Side-chain changes in a minibinder against excinuclease ABC subunit B

The target is excinuclease ABC subunit B, possibly a single domain of it.

Target sequence: METYEEKKNLILDMIAFSTEDGVLPKKDYDFLFVIANALDLEKGDFNNLFLLDLPKITAKTGFRRMQQFYRLAFLMHEGKILNTNESNTIHQISISMGINPDATKKVLKKIEKAPNTVITPEALQKIYKEFHD

Starting minibinder, 69 residues: EEEEEEEEGEVSAESLVRQAKEMMRLIDNRKSLSKEEKRAFKGFIIFGPVSQAKENGLNIYEVLKRLFQ

Modelled complex:
Amino acid sequence: METYEEKKNLILDMIAFSTEDGVLPKKDYDFLFVIANALDLEKGDFNNLFLLDLPKITAKTGFRRMQQFYRLAFLMHEGKILNTNESNTIHQISISMGINPDATKKVLKKIEKAPNTVITPEALQKIYKEFHD
Amino acid sequence: EEEEEEEEGEVSAESLVRQAKEMMRLIDNRKSLSKEEKRAFKGFIIFGPVSQAKENGLNIYEVLKRLFQ
């Protein structure tokens, strides 16, 4: 259970993570508004979040986002094989993080084939470059 | 609901909430993650179950309310 302030900070992270090159698409704004309402955040407080500086950890795209996704995916696979619904959820998360779906497939395949082996940063960067310029 | 035998294409609000709460619990228990990283990962996780709820015609608002209760 989060406090009201923790809920605001969570939404602020999600704004930063959805904002690309200083732009937040209308559909993502509408989506965030639904989430804020479900958390009982008042509209004025939600709107005021857009005046704040965005958290650094969630504001970047590119290879850093691939590294963050890999860490999340690895944690989710620790000691188990994911079912179809869990795998679909991880794919949706990767899409929201701005990761090429084919890169996601390759990363998840590597995790499943070697679940106790950490993908090196060099190997991960090679996958990233393969599907991004 | 209690014994959600995982079947492809059948998704319930309860199963999504259970899945998301488990993911958040794993994040919270990970000592190598900073407080800020844990919060960011929880934000990333929220988009997964919400997208799944939308694709399966589930009430997104109800899923979120249950997730944060």
């Amino acid at each position: 259970m989060e406090t009201y302030e923790e809920k605001k900070n969570l939404i602020l992270d999600m704004i930063a993570f959805s904002t690309e090159d200083g732009v937040l698409p209308k559909k993502d704004y509408d989506f965030l508004f639904v989430i804020a309402n479900a958390l009982d955040l008042e509209k004025g407080d939600f709107n005021n979040l857009f005046l704040l500086d965005l958290p650094k950890i969630t504001a970047k795209t590119g290879f850093r986002r691939m590294q963050q996704f890999y860490r999340l995916a690895f944690l989710m696979h620790e000691g188990k094989i994911l079912n179809t619904n869990e795998s679909n959820t991880i794919h949706q998360i990767s899409i929201s993080m701005g990761i090429n779906p084919d890169a996601t497939k390759k990363v998840l395949k590597k995790i499943e084939k070697a679940p106790n082996t950490v993908i090196t940063p060099e190997a991960l960067q090679k996958i990233y470059k393969e599907f991004h310029d | 609901e209690e014994e959600e035998e995982e079947e492809e294409g059948e998704v319930s609000a309860e199963s999504l909430v259970r899945q998301a709460k488990e993911m958040m619990r794993l994040i919270d228990n990970r000592k190598s993650l900073s407080k800020e990283e844990k919060r960011a990962f929880k934000g990333f996780i929220i988009f997964g179950p919400v997208s799944q709820a939308k694709e399966n015609g589930l009430n997104i608002y109800e899923v979120l309310k249950r997730l944060f209760q």

The site is mostly helical. It offers hydrophobic surface around L10, M14, F17, F31, I35 and L39, and again around L72, L75, M76, I93 and M97. Polar and charged residues, including D13, Q68, R71, E78 and T89, lie among and beside these patches.

The starting binder uses three helices. Helix 1 lies against target L72, M76 and T89, helix 2 reaches across both patches, and helix 3 meets target L10, I35, A38 and L39. All structures here are computed rather than measured, as is every call on whether a change strengthens, weakens or maintains binding. Each variant is built on and compared with the baseline, the best design so far.

Variant 1. With E6H+F68Y, the binder is predicted to grip the target worse. In the baseline, binder E6 sits in a loop without a stable target contact, while F68 on helix 3 rests against target L10 and L39. The variant has no reliable bound structure. A tyrosine hydroxyl may be unwelcome between two leucines, but the effects of the two changes cannot be separated.

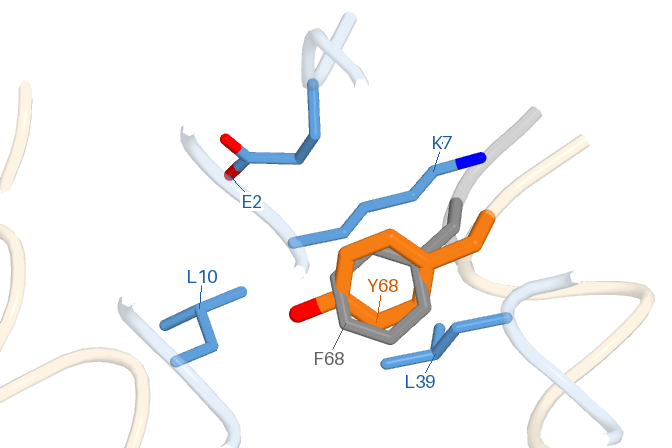
F68Y beside target E2, K7, L10 and L39, with the old side chain gray, the new one orange and target residues blue. Only one of the repeated predictions is pictured each time, with dashes for its possible hydrogen bonds; the text counts only contacts that most of the models share.

Variant 2. Entry for F44E. Predicted outcome: a large loss of affinity. Binder F44, on helix 2, lies against target F17, Q68 and M97, and the glutamate version cannot be placed with confidence. The likely cost is replacing a broad nonpolar ring with a carboxylate, which must shed water to approach this largely hydrophobic surface.

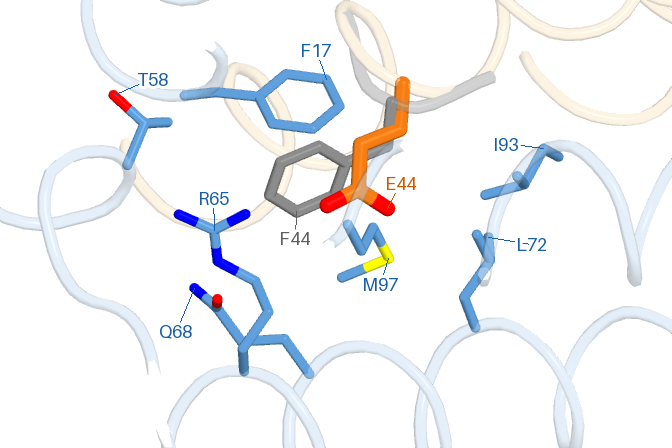
F44E laid onto the earlier design's pose, with target residues including F17, R65, Q68 and M97.

Variant 3. Computationally, the binder carrying F68L binds less well than the baseline. The binder's F68 ring contacts target L10 and L39, whereas the leucine version yields no trustworthy complex. Leucine keeps the position hydrophobic, so the loss suggests that the size or flat shape of the ring also matters.

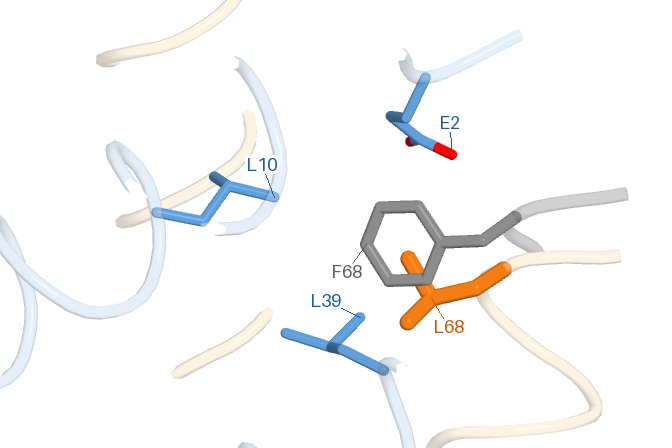
F68L with target E2, L10 and L39.

Variant 4. Following E36F, predicted binding is sharply reduced. Binder E36, on helix 2, only grazes target I57. Phenylalanine could in principle pair with that isoleucine, but the bound arrangement becomes uncertain. So faint a starting contact does not explain so large a loss.

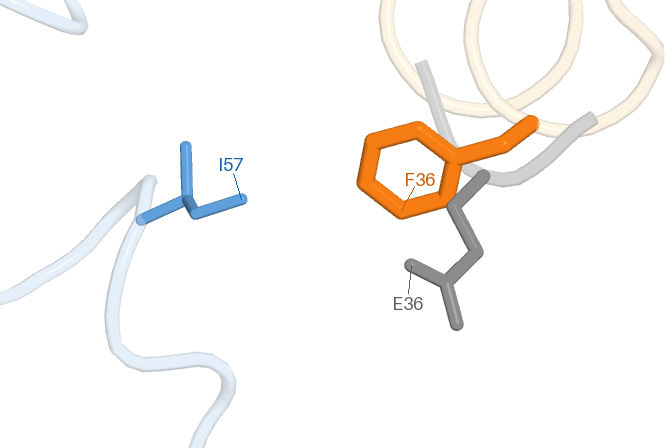
E36F with target I57.

Variant 5. E36R is evaluated for its effect on binding, and the computed call is unfavorable. The binder's glancing contact with target I57 again gives way to an unreliable complex. An aromatic and a basic replacement both do worse, so the glutamate may contribute through its charge or through the binder's own structure.

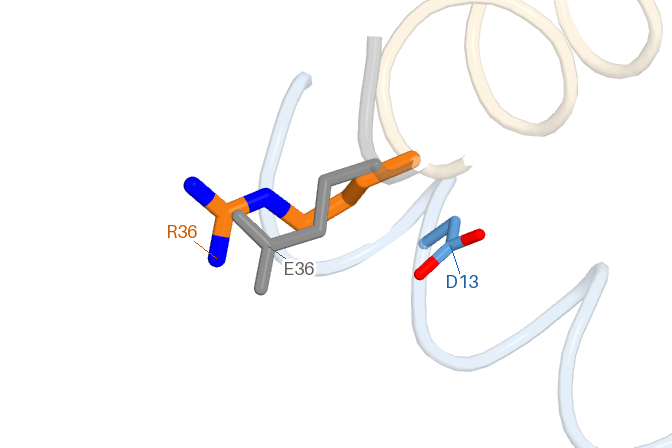
E36R with target D13.

Variant 6. With K42I, the binder is expected to hold the target about as well as before. On helix 2, K42 only brushes target L10, while isoleucine packs against it. Binder K35 gains a salt bridge to target E6, and binder Q19 shifts from target E86 to N85. However, binder I46 loses target L10 and binder S51 loses target Q92. The gains and losses seem to cancel, and the starting design remains the baseline.

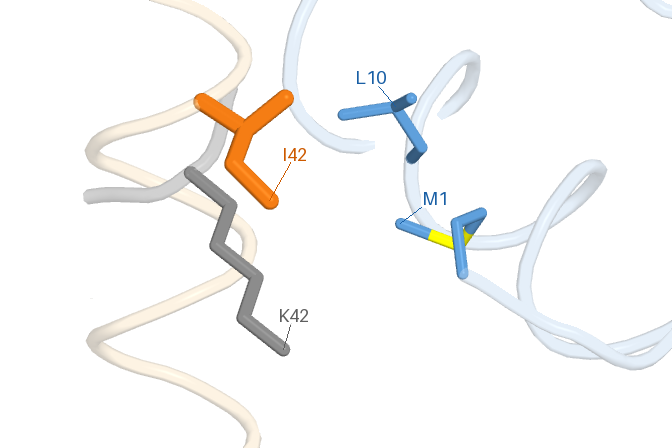
K42I with target M1 and L10.

Variant 7. Entry for F44R+S51A. Predicted outcome: a gain of affinity. Both positions are on binder helix 2. R44 preserves the phenylalanine's packing against target F17 and M97 and forms a hydrogen bond to target Q68. Unlike glutamate, arginine has a long hydrocarbon stem and a hydrogen-bond-donating tip, which plausibly suit this mixed surface. Binder A51 touches target Q92 as serine does, and alanine generally favors a helix. Neither change is tested alone, so the credit cannot be assigned. Both enter the baseline.

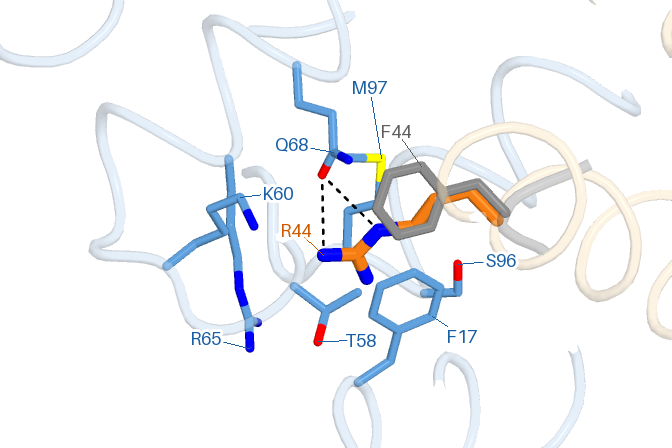
F44R with target residues including F17, Q68, S96 and M97.

Variant 8. Computationally, the binder carrying F68I compares very poorly with the baseline. Binder F68 now contacts target E2 as well as L10 and L39, while isoleucine leaves no dependable binding geometry. It is smaller and branches close to the backbone, so, like leucine, it probably cannot cover the surface that the ring spans.

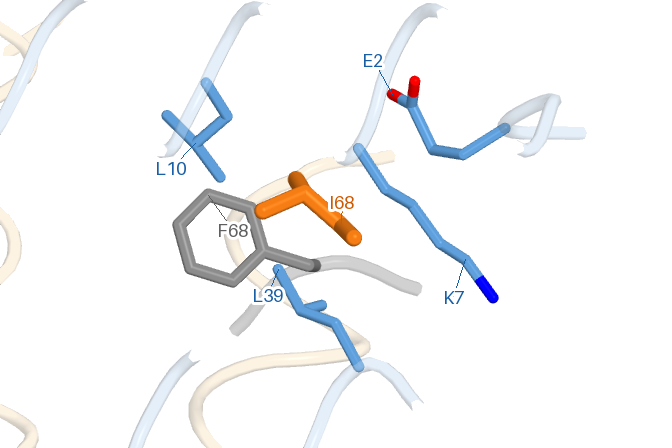
F68I with target E2, K7, L10 and L39.

Variant 9. Following V11L, modelled binding is essentially unaltered. Binder V11, in a loop, just reaches target N85. The longer leucine makes fuller contact, and binder P49 gains packing against target T89. Extra hydrocarbon against a polar asparagine may be worth little, and the change is not kept.

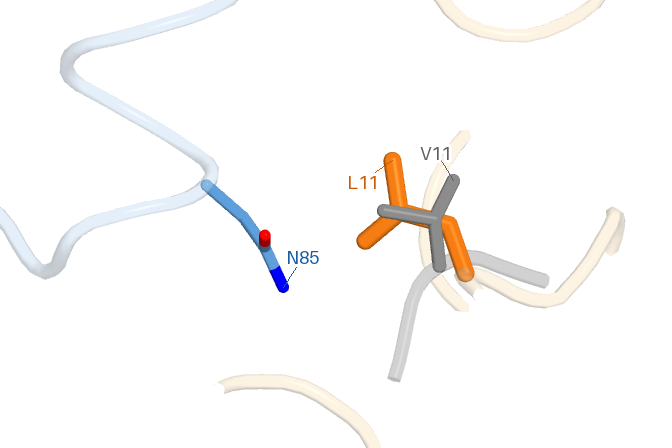
V11L with target N85.

Variant 10. L33F is assessed, and the predicted effect on binding is unfavorable. This binder loop residue only skims target R71 and L75, whether it is leucine or phenylalanine. Elsewhere, binder E8 gains a hydrogen bond to target T84 and binder L26 meets target L75, while binder R39 loses its packing against target L10. The larger ring adds no local contact, and these scattered shifts do not clearly explain the loss.

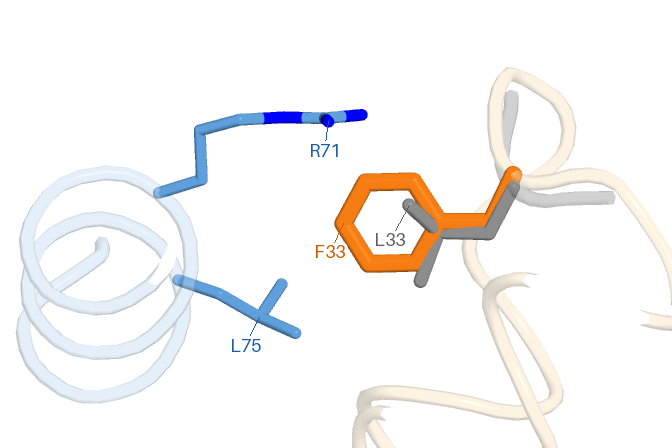
L33F with target R71 and L75.

Variant 11. With M23S, the binder is predicted to grip the target far worse. M23 extends from binder helix 1 to target M76 and T89, and the serine version has no convincing bound structure. Serine is short, polar and a poorer helix former, so it probably leaves a gap where methionine helps seat this helix.

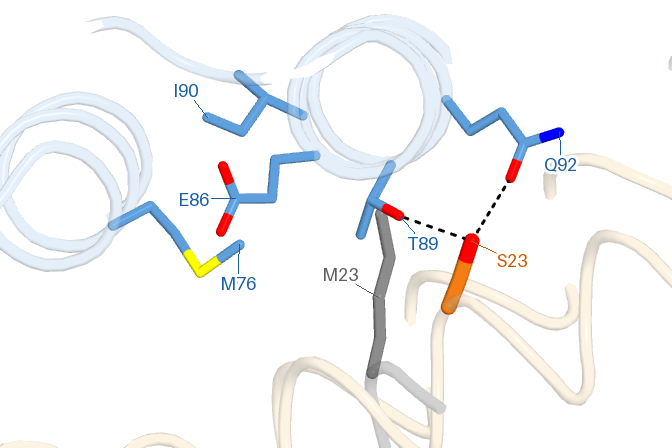
M23S with target M76, E86, T89, I90 and Q92.

Variant 12. Entry for G48Y. Predicted outcome: a large loss of affinity. Binder G48, on helix 2, is in marginal contact with target T89, Q92 and I93. With tyrosine there, the binder's placement is uncertain. The lack of a side chain may be what lets this helix approach closely, leaving no room for a ring.

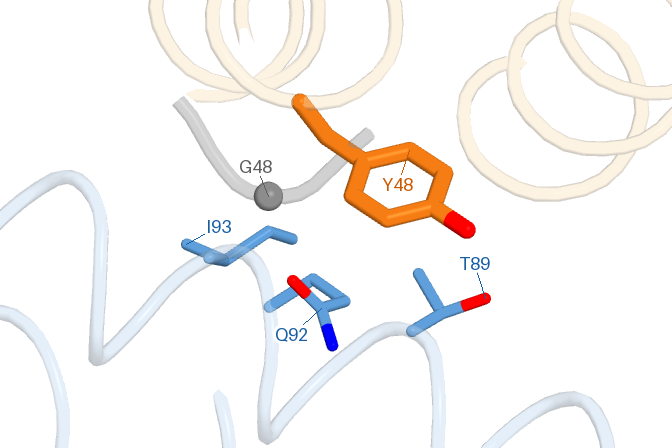
G48Y with target T89, Q92 and I93.

Variant 13. Computationally, the binder carrying F68R binds much less well than the baseline. Binder F68 sits against target E2, L10 and L39, and the arginine version gives no credible complex. Although target E2 offers an opposite charge, placing a charged group against the two leucines probably costs more than a salt bridge could return.

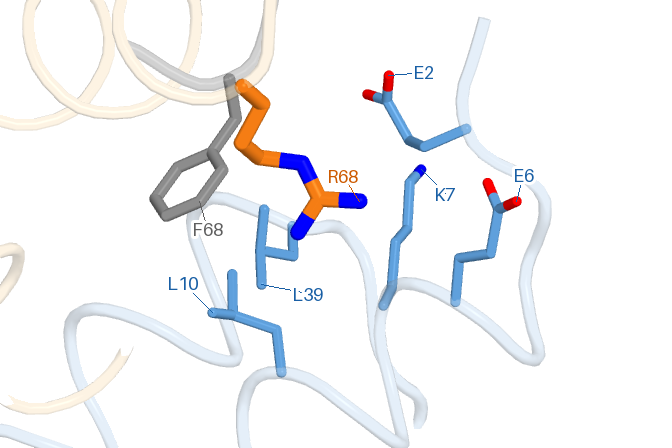
F68R with target E2, E6, K7, L10 and L39.

Variant 14. Following V11T, predicted binding is enhanced. Valine in this binder loop lightly touches target N85, whereas threonine has no persistent target contact. Elsewhere, binder F47 gains packing against target F17 and binder P49 against target T89, while binder Q19 loses target E86 and binder A51 loses target Q92. The benefit appears indirect: a polar residue of similar size may suit the loop and let helix 2 settle differently. The P49 contact is unlikely to be the whole reason, since it also appears with the neutral V11L. V11T joins the baseline.

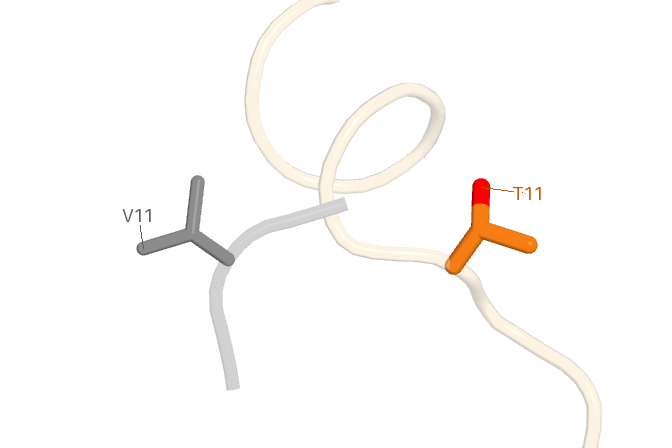
V11T, with the old binder laid onto the new pose and no target residue close enough to draw.

Variant 15. F47Y+I60G is evaluated, and the computed call is strongly unfavorable. Binder F47, on helix 2, nestles among target M14, F17, F31 and L32, and binder I60, on helix 3, also leans on target F31. The variant cannot be positioned reliably. One change adds a hydroxyl that needs a partner, while the other removes a hydrophobic side chain and may loosen a helix. This variant alone cannot distinguish their effects.

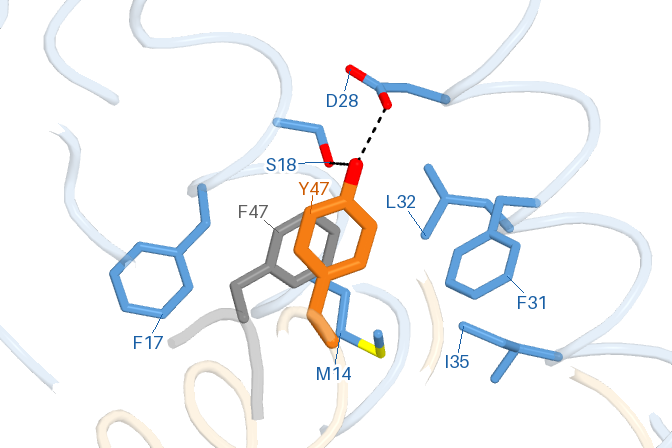
F47Y with target M14, F17, S18, D28, F31, L32 and I35.

Variant 16. With G43A, the binder's predicted grip is about the same. G43, on binder helix 2, makes only slight contact with target L10, M14 and F17, and the added methyl group packs against M14. Binder Q19, E36 and F68 gain contacts with target E86, I57 and K7, respectively. Target T89, however, loses its hydrogen bond with binder Q19 and its packing with binder P49. The exchange appears even, and the baseline keeps glycine.

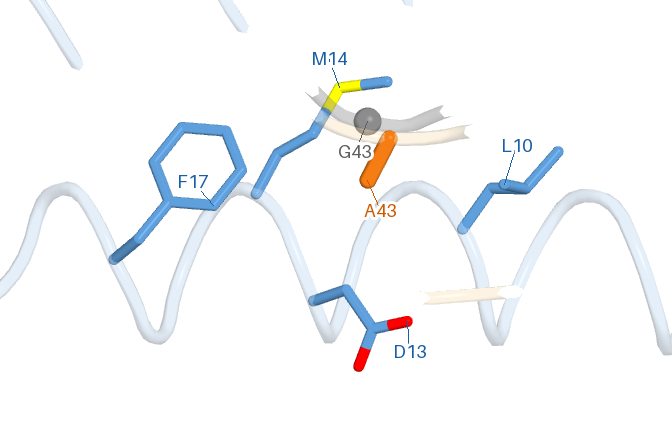
G43A with target L10, D13, M14 and F17.

Variant 17. Entry for F47Y alone. Predicted outcome: a gain of affinity. Binder Y47 retains the ring's contacts with target M14, F17, F31 and L32 and adds hydrogen bonds to target S18 and D28. Binder I45 also gains packing against target I93. The likely advantage is that the hydroxyl finds polar partners without displacing the ring from its hydrophobic pocket. This points to I60G, alone or in combination, as the source of the loss in variant 15. F47Y is kept.

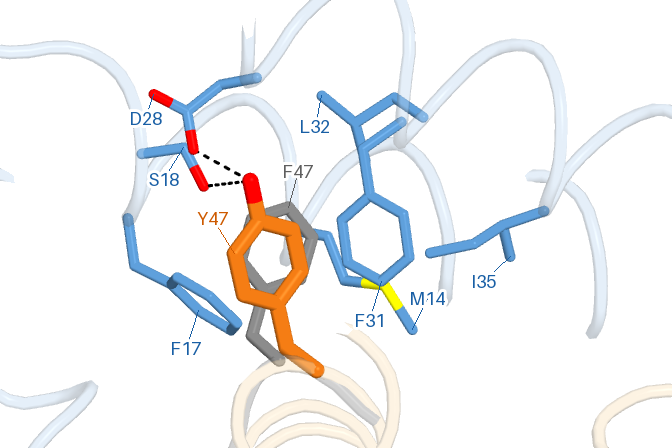
F47Y with target M14, F17, S18, D28, F31, L32 and I35.

The best design overall is V11T+F44R+F47Y+S51A. It is predicted to bind far better than the starting design, and its interface is modelled with confidence.

Final sequence: EEEEEEEEGETSAESLVRQAKEMMRLIDNRKSLSKEEKRAFKGRIIYGPVAQAKENGLNIYEVLKRLFQ

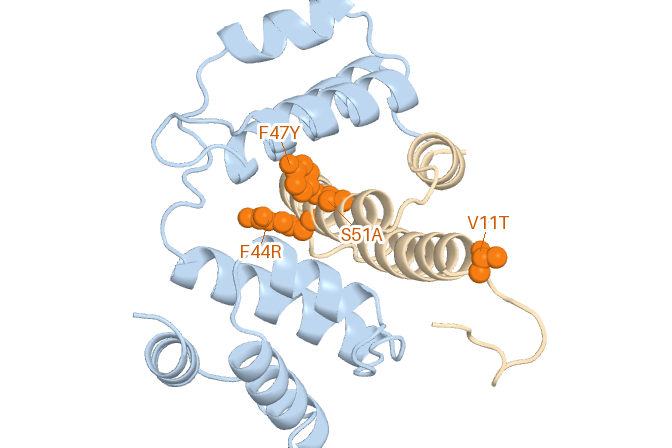
The whole final complex, with the target pale blue, the binder pale orange and the side chains that differ from the start as orange spheres.

Against this target, the predictions favor preserving hydrophobic packing and adding polar groups where partners are within reach. On binder helix 2, that means tyrosine at 47, with its ring among target M14, F17, F31 and L32 and its hydroxyl toward S18 and D28. Position 44 appears to need enough nonpolar length to cover target F17 and M97. Arginine does so while bonding to target Q68, and is favored together with alanine at 51.

On the other helices, the predictions favor methionine at binder position 23, against target M76 and T89, and phenylalanine at 68, against target L10 and L39. A hydrophobic side chain at 60, against target F31, probably matters too. Binder R30, E37, R39 and K42 form modelled salt bridges with target E78, R71, D13 and E2, respectively, although the first three are untested and K42I is neutral in the starting design. Away from direct contact, threonine is preferred at binder position 11.

The predictions disfavor cutting binder residues 23 or 60 down to very small side chains, glutamate at 44, and leucine, isoleucine or arginine at 68. Tyrosine at 68 is also doubtful, though it is tested only in a pair. Light contact is a poor guide to where more bulk will help: enlarging residues 11 or 43 brings no predicted gain, and aromatic rings at 33, 36 or 48, like arginine at 36, lower predicted binding.